The binder covered a largely helical surface of the addiction module antidote protein of the HigA family from Bacillota. This surface mixed tyrosines and aliphatic side chains with polar groups, among them an arginine next to an aspartate. The binder was an antibody Fv, and its structures and the effects described here were all computed: each outcome came from a model's assessment of a predicted interface, with nothing measured in an experiment.

Target sequence: MDKSTNAVAYAPGYYIRDILTILNISYNDFAQKMDMNLDEVTQLILGECELNEEIAKKLEAFFHVEASRWLTLEKQYRMTKK

Starting Fv: VH: QVQLQESGPGLVKPSETLSLTCTVSGFSVSDYVLHWVRQAPGKGLEWLGVINPGGLTNYNTPFTSRLTISVDTSKNQFSLKLSSVTAADTAVYYCARADFALLTHWGQGTLVTVSS VL: EIVLTQSPDFQSVTPKEKVTITCRASQSIVVFLHWYQQKPDQSPKLLIKHASTLQSGIPSRFSGSGSGTDFTLTINSLEAEDAATYYCQQDASVPFTFGQGTKLEIK

Here is the predicted structure of the unmutated complex.
Amino acid sequence: MDKSTNAVAYAPGYYIRDILTILNISYNDFAQKMDMNLDEVTQLILGECELNEEIAKKLEAFFHVEASRWLTLEKQYRMTKK
Amino acid sequence: QVQLQESGPGLVKPSETLSLTCTVSGFSVSDYVLHWVRQAPGKGLEWLGVINPGGLTNYNTPFTSRLTISVDTSKNQFSLKLSSVTAADTAVYYCARADFALLTHWGQGTLVTVSS
Amino acid sequence: EIVLTQSPDFQSVTPKEKVTITCRASQSIVVFLHWYQQKPDQSPKLLIKHASTLQSGIPSRFSGSGSGTDFTLTINSLEAEDAATYYCQQDASVPFTFGQGTKLEIK
Repeated sequence: MDKSTNAVAYAPGYYIRDILTILNISYNDFAQKMDMNLDEVTQLILGECELNEEIAKKLEAFFHVEASRWLTLEKQYRMTKK
Repeated sequence: QVQLQESGPGLVKPSETLSLTCTVSGFSVSDYVLHWVRQAPGKGLEWLGVINPGGLTNYNTPFTSRLTISVDTSKNQFSLKLSSVTAADTAVYYCARADFALLTHWGQGTLVTVSS
Repeated sequence: EIVLTQSPDFQSVTPKEKVTITCRASQSIVVFLHWYQQKPDQSPKLLIKHASTLQSGIPSRFSGSGSGTDFTLTINSLEAEDAATYYCQQDASVPFTFGQGTKLEIK
């Protein structure tokens, strides 16, 4: 039901939470690695701020998932949110 | 219409392996992150572990040597095996589906008693 | 691991009164704190997500507040059907942990 193939795109934060859970990484550790404060991480995870190119590059460095994939997810999310 | 249902033996002997299956309907196990949680009689909830669609798992620390969570996409099921059980493993076991990383859908739970 | 401590463990309450349940985390979890209701012989049911957001289908007499380490679940004008055990749960880090529970009984 909440899978993106059903014309609903989930915020990149949904996928980030899945990765953090599987890799046993806390939000505090993630914030430190991303050079973000916890409020910024919270907004990213909840889909309340834009995932820009700077953030996408940090995610690529940290998760080894291409920045272009993160930016594609963000674009799809913003298109369905409105 | 999303439903999860735990099944398996209600009685397991000490030192044996507790084995449970969660059968789901209304969604595919290949699309969601899935969890096991247990609750000893009269006690609180204890998170056991998680599996993602790719088959990767993460287990609560006390269970890392005894717990195996797996998924069977062809049967739309996921399962739990807990080895070397003792009376302390007597509990109601719940399977749950994550919705946006939140545990929004739970099975009804199944009581497993560990007794000789 | 993050320990969640609820207060009180048990409370007997008159219908239509306001009930407050607290949850304290051993370290900051920002807003990654959720509240569940569990009625006897039933599975837990999500009430409040991310500290203060009411889950769809949950009556408006339930509300949540807090951030960081101190969180509160409030039930305004308690109803008989609210007799249950309430748990807080965090997912800011693995392992996910639950509070020990607060049992509410209705007088």

Residues are numbered sequentially along each chain, and those of the binder carry the prefix VH or VL. At the start, VH lay against target Y10, Y14, R17, D18, T21 and I22. VL shared target R17 and T21 and extended over N24, S26, Y27, L38, T42, I45 and L46. Each mutant was compared with the parent, meaning the best design up to that point.

VH D99→Y, in CDR-H3, was predicted to impair binding. The aspartate had made no consistent contact with the target, yet with tyrosine in its place the model could not position the Fv with confidence. Direct contacts did not explain this result. One possibility was that a large aromatic ring disturbed the loop presenting VH F100 and A101 to the target. The starting design remained the parent.

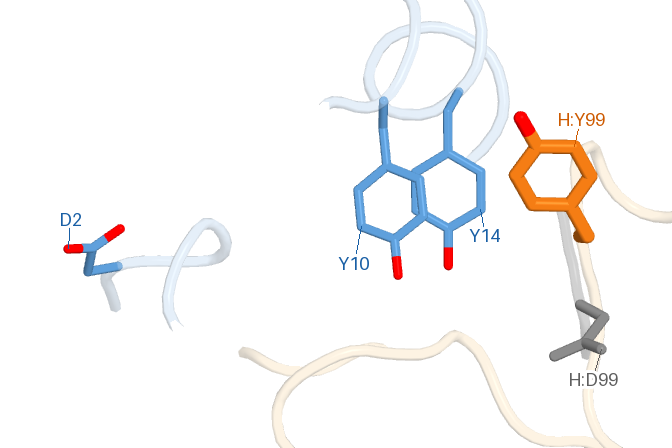
VH D99→Y is shown with the old side chain in gray, the new one in orange and target D2, Y10 and Y14 in blue. Throughout, dashed lines are the polar contacts of just the one model drawn; the text counts only contacts that most of the models share.

The CDR-H2 mutant VH N58→A came out behind in the prediction and was set aside. In the parent, the asparagine formed a hydrogen bond to the backbone of target T21, whereas the mutant gave no reliable model of the complex. A methyl group cannot replace an amide as a hydrogen-bonding partner, so the loss of this bond was a plausible cause.

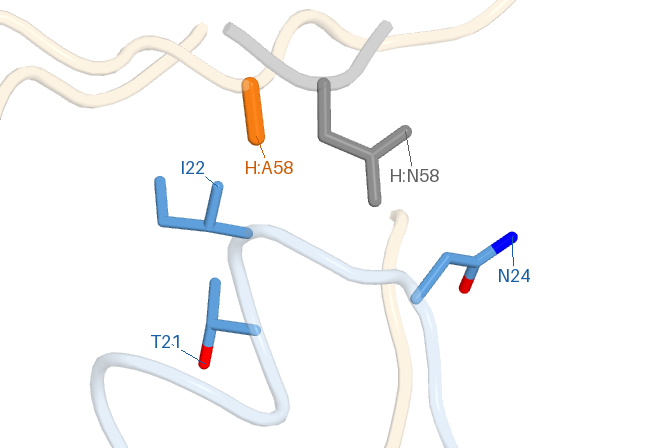
VH N58→A is shown with target T21, I22 and N24.

With VL D91→G in CDR-L3, the Fv was less likely to bind, by the model. The aspartate had formed a salt bridge with target R17, and the placement of the glycine mutant was uncertain. Glycine removed the negative charge and allowed more backbone freedom, probably leaving the arginine without a suitable partner. The parent was kept.

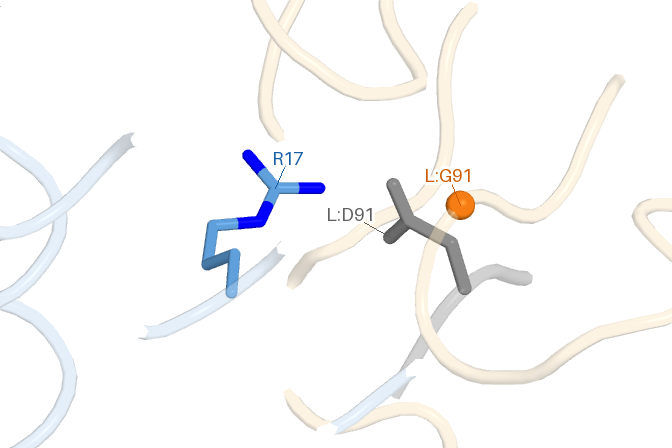
VL D91→G is shown with target R17.

VH V33→N, a CDR-H1 mutant, was predicted to bind more weakly and was not retained. Valine had rested against target D18, but no dependable binding arrangement emerged with asparagine. Although an amide can in principle bond to a carboxylate, it must be correctly aimed to repay the cost of shedding water. The compact, branched valine may simply have fitted this space better.

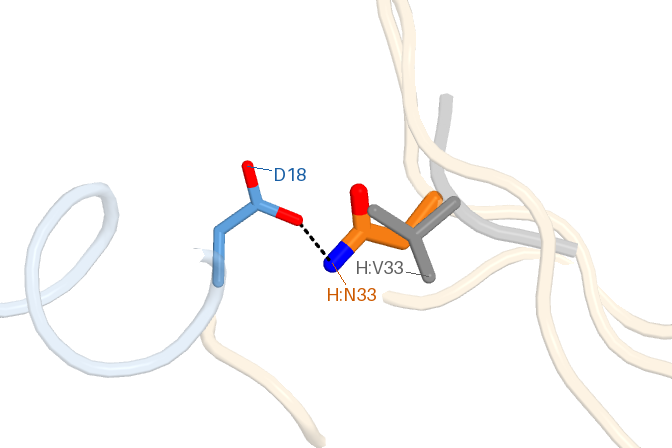
VH V33→N is shown with target D18.

VH D99→H came out behind the parent in the prediction, so the aspartate stayed. As with tyrosine, replacing a residue that had no regular target contact left the whole complex poorly defined. Both substitutions removed a negative charge and introduced a ring. Together they suggested an indirect role for the small acidic side chain, perhaps in shaping CDR-H3, without separating charge from size.

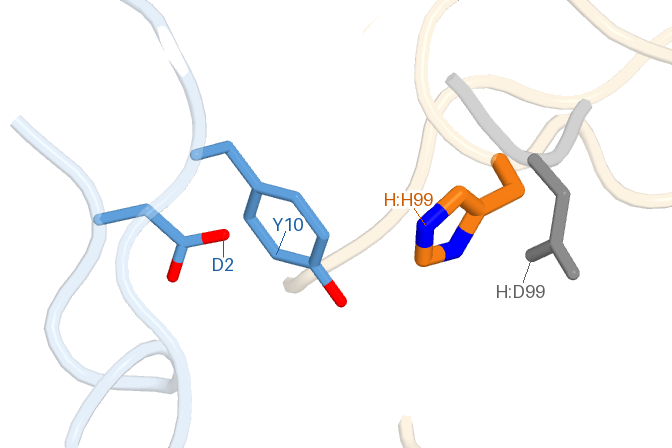
VH D99→H is shown with target D2 and Y10.

The CDR-L1 mutant VL V30→S was predicted to bind far more tightly and became the parent. Valine had leaned against target L38. Serine preserved that contact and added a hydrogen bond to target T42. Nearby, VL S28 gained a backbone hydrogen bond with target N28, and VL A92 settled against target Y27. A small hydroxyl-bearing side chain appeared to suit this boundary between nonpolar and polar groups, and may have let the neighboring loops sit closer.

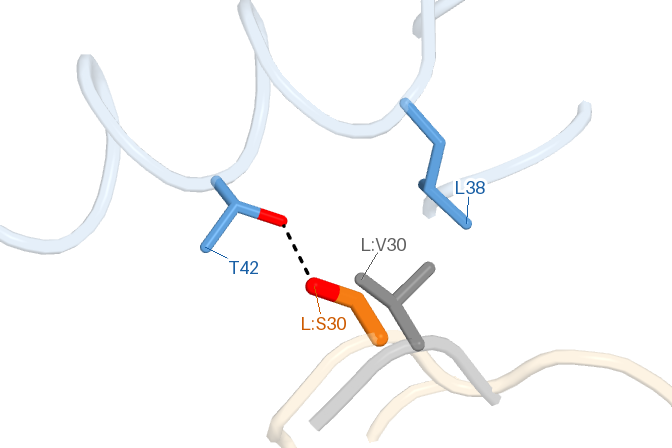
VL V30→S is shown with target L38 and T42.

On this new parent, VL S93→H in CDR-L3 was predicted to impair binding and was dropped. Histidine lay against target S26, as serine had. VH N58 gained contact with target I22, but the hydrogen bond between VL S28 and target N28 disappeared. The ring thus added bulk without finding a new partner and may have shifted the fit, although the contacts offered no firm explanation.

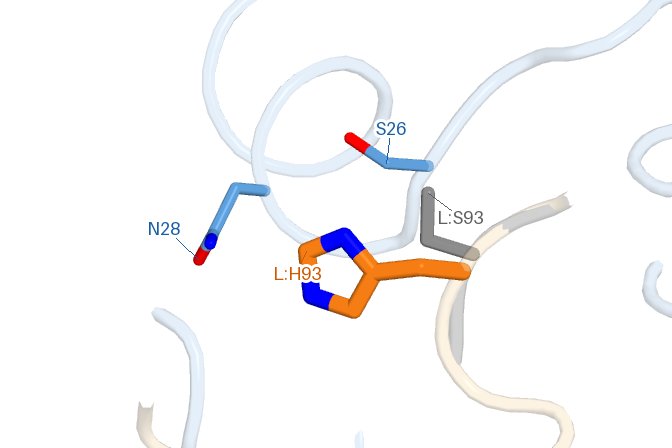
VL S93→H is shown with target S26 and N28.

At the adjacent position, VL A92→F came out ahead in the prediction and was carried forward with VL S30. Phenylalanine kept both the main-chain hydrogen bond and the packing that alanine had made with target Y27, and it also reached target N28 and L38. The broader coverage by its ring probably accounted for the gain. The bond between VL S28 and target N28 was lost here too, so losing it did not by itself make a mutant worse.

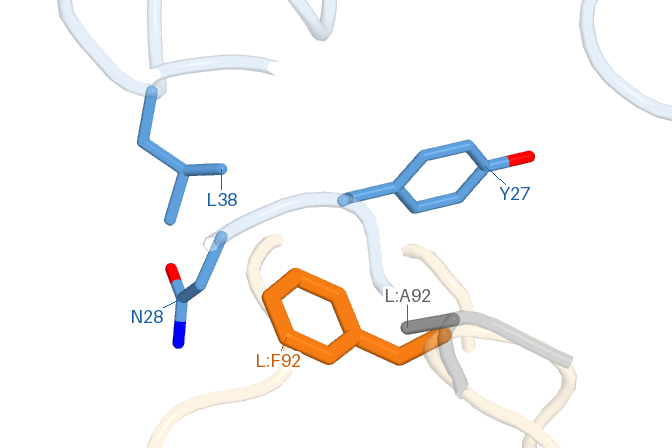
VL A92→F is shown with target Y27, N28 and L38.

The model rated VH F100→V, in CDR-H3, less likely to bind, and the parent stood. Phenylalanine had spanned target Y10 and Y14, whereas valine reached only Y14. Contacts around target R17 also changed: VL D91 gained packing and a backbone hydrogen bond there, while VL H50 lost its hydrogen bond. Tyrosines offer broad faces to another aromatic ring, and valine was presumably too short to cover this patch.

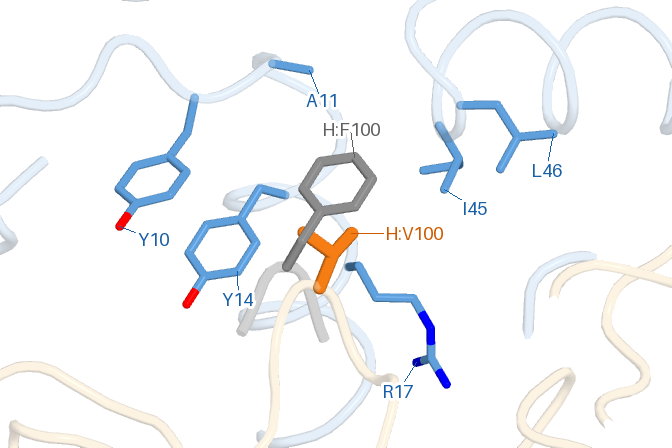
VH F100→V is shown with target Y10, Y14, R17 and neighboring residues.

VL D91→E was predicted to improve binding, and it joined VL S30 and F92 in the parent. Glutamate maintained the salt bridge with target R17 while adding a hydrogen bond and packing with target Y27. Its extra methylene group apparently gave the same charge enough reach to serve both residues. Read alongside the glycine mutant, this suggested that the position needed an acid and was better filled by the longer one.

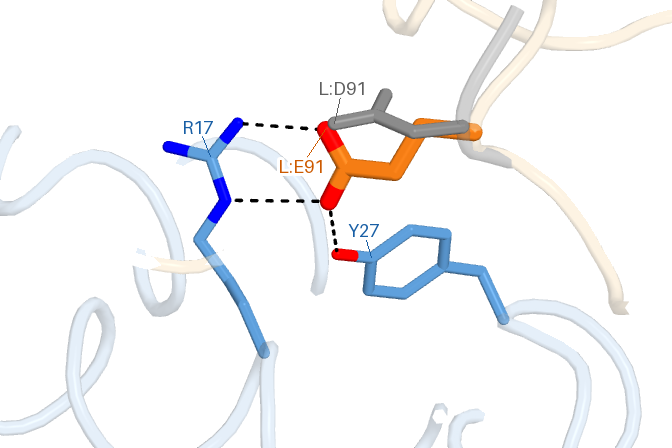
VL D91→E is shown with target R17 and Y27.

VL V94→A, also in CDR-L3, left predicted binding essentially unchanged. Valine had sat against target T21, while alanine only grazed T21 and N24. Elsewhere, VH V50 lost contact with target T21, and VH N58 gained a hydrogen bond to target N24. The polar gain may have offset the lost packing. The parent kept its valine.

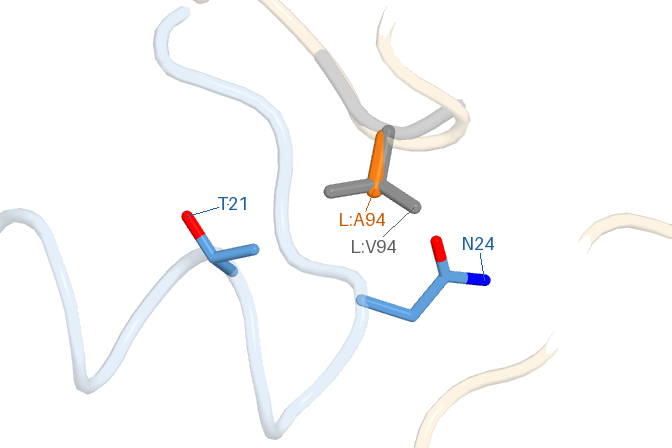
VL V94→A is shown with target T21 and N24.

The CDR-L1 mutant VL V31→I came out level with the parent in the prediction and was not adopted. Valine had only just reached target T42 and L46, and the longer isoleucine made fuller contact with both. That added contact brought no evident benefit, suggesting that either aliphatic side chain was adequate here.

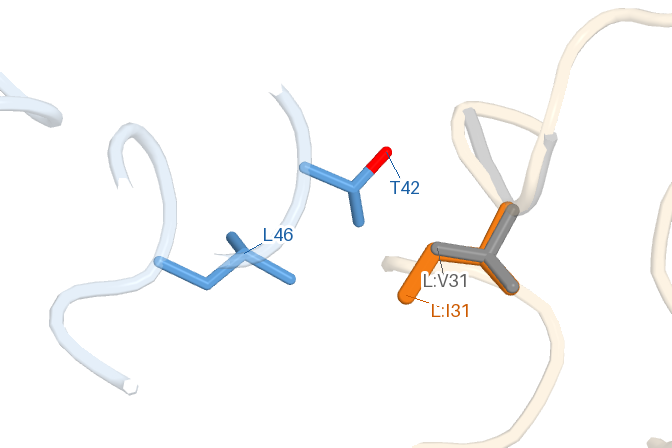
VL V31→I is shown with target T42 and L46.

With VL H50→I in CDR-L2, the Fv was about as likely to bind as before, by the model. Histidine had formed a hydrogen bond to target R17 and lain against both R17 and L46, whereas isoleucine retained only L46. The loss may have been tolerated because VL E91 still paired with the arginine and isoleucine suited the nonpolar leucine. Histidine was kept.

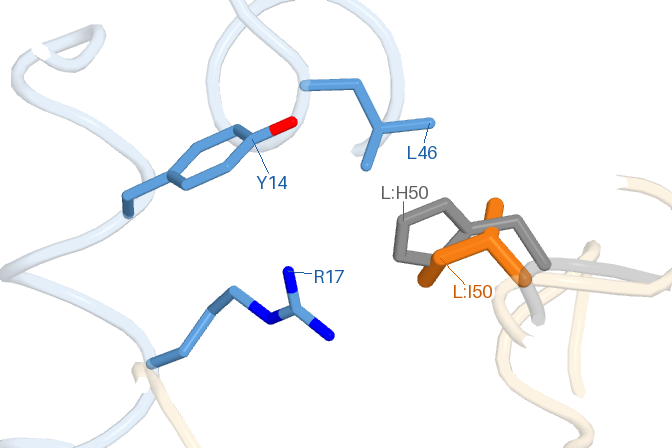
VL H50→I is shown with target Y14, R17 and L46.

VH L56→R, in CDR-H2, was predicted neither to improve nor to impair binding appreciably, and the parent was unchanged. Leucine had contacted target I22, and arginine touched both I22 and L23 without forming a salt bridge. The hydrocarbon portion of arginine probably stood in for leucine, showing how a change of charge could leave the local packing much the same.

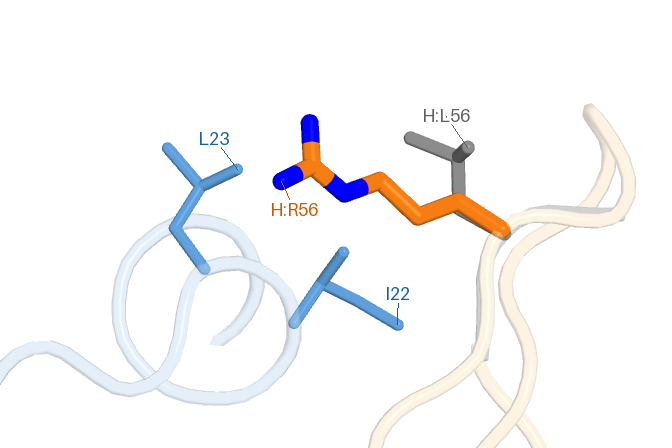
VH L56→R is shown with target I22 and L23.

The CDR-H3 mutant VH L102→I was predicted to bind far more weakly and was discarded. Leucine had only brushed target R17, and isoleucine made no persistent target contact. The wider changes lay elsewhere: VH V33 lost target D18, and VH V50 lost target T21 and I22. Meanwhile, VH N52 gained a hydrogen bond and packing with target D18, and VH F100 came against target R17. Isoleucine branches closer to the backbone than leucine, which may have altered the loop and the seating of VH on the target.

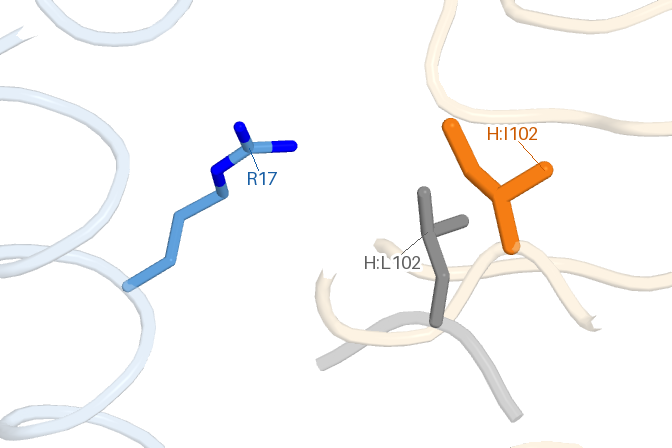
VH L102→I is shown with target R17.

The best design overall was VL V30→S/D91→E/A92→F, with VH unchanged. It came out far ahead of the starting Fv in the prediction, and its interface was modeled with confidence.

Final Fv: VH: QVQLQESGPGLVKPSETLSLTCTVSGFSVSDYVLHWVRQAPGKGLEWLGVINPGGLTNYNTPFTSRLTISVDTSKNQFSLKLSSVTAADTAVYYCARADFALLTHWGQGTLVTVSS VL: EIVLTQSPDFQSVTPKEKVTITCRASQSISVFLHWYQQKPDQSPKLLIKHASTLQSGIPSRFSGSGSGTDFTLTINSLEAEDAATYYCQQEFSVPFTFGQGTKLEIK

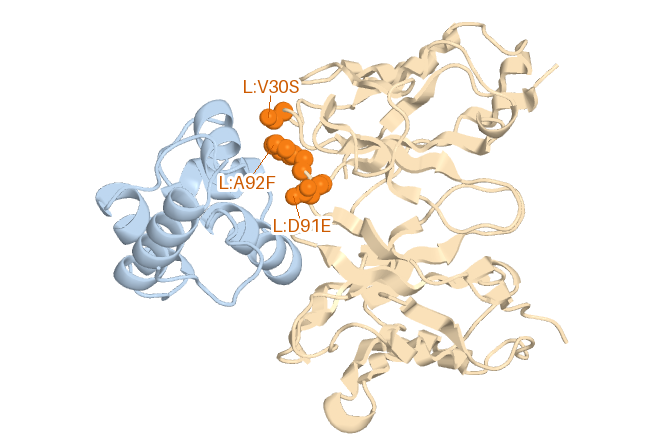
The final complex is shown with the target in pale blue, the binder in pale orange and the side chains of VL V30→S/D91→E/A92→F as orange spheres.

Against this target, the predictions favored an acid at VL 91 long enough to engage both target R17 and Y27, an aromatic ring at VL 92 across target Y27, N28 and L38, and a small hydrogen-bonding side chain at VL 30 beside target T42. They also favored phenylalanine at VH 100 against target Y10 and Y14, valine at VH 33 beside target D18, and asparagine at VH 58 to bond with the backbone of target T21. VL F32 and F96 supplied further aromatic contacts, though neither was varied.

The model tolerated the substitutions tried at VL 31, VL 50, VL 94 and VH 56. It disfavored removing the acid at VL 91, shortening VH N58 or VH F100, and placing asparagine at VH 33 or histidine at VL 93. It also favored leaving VH D99 and L102 alone, probably because these residues supported the interface despite making little contact with the target themselves.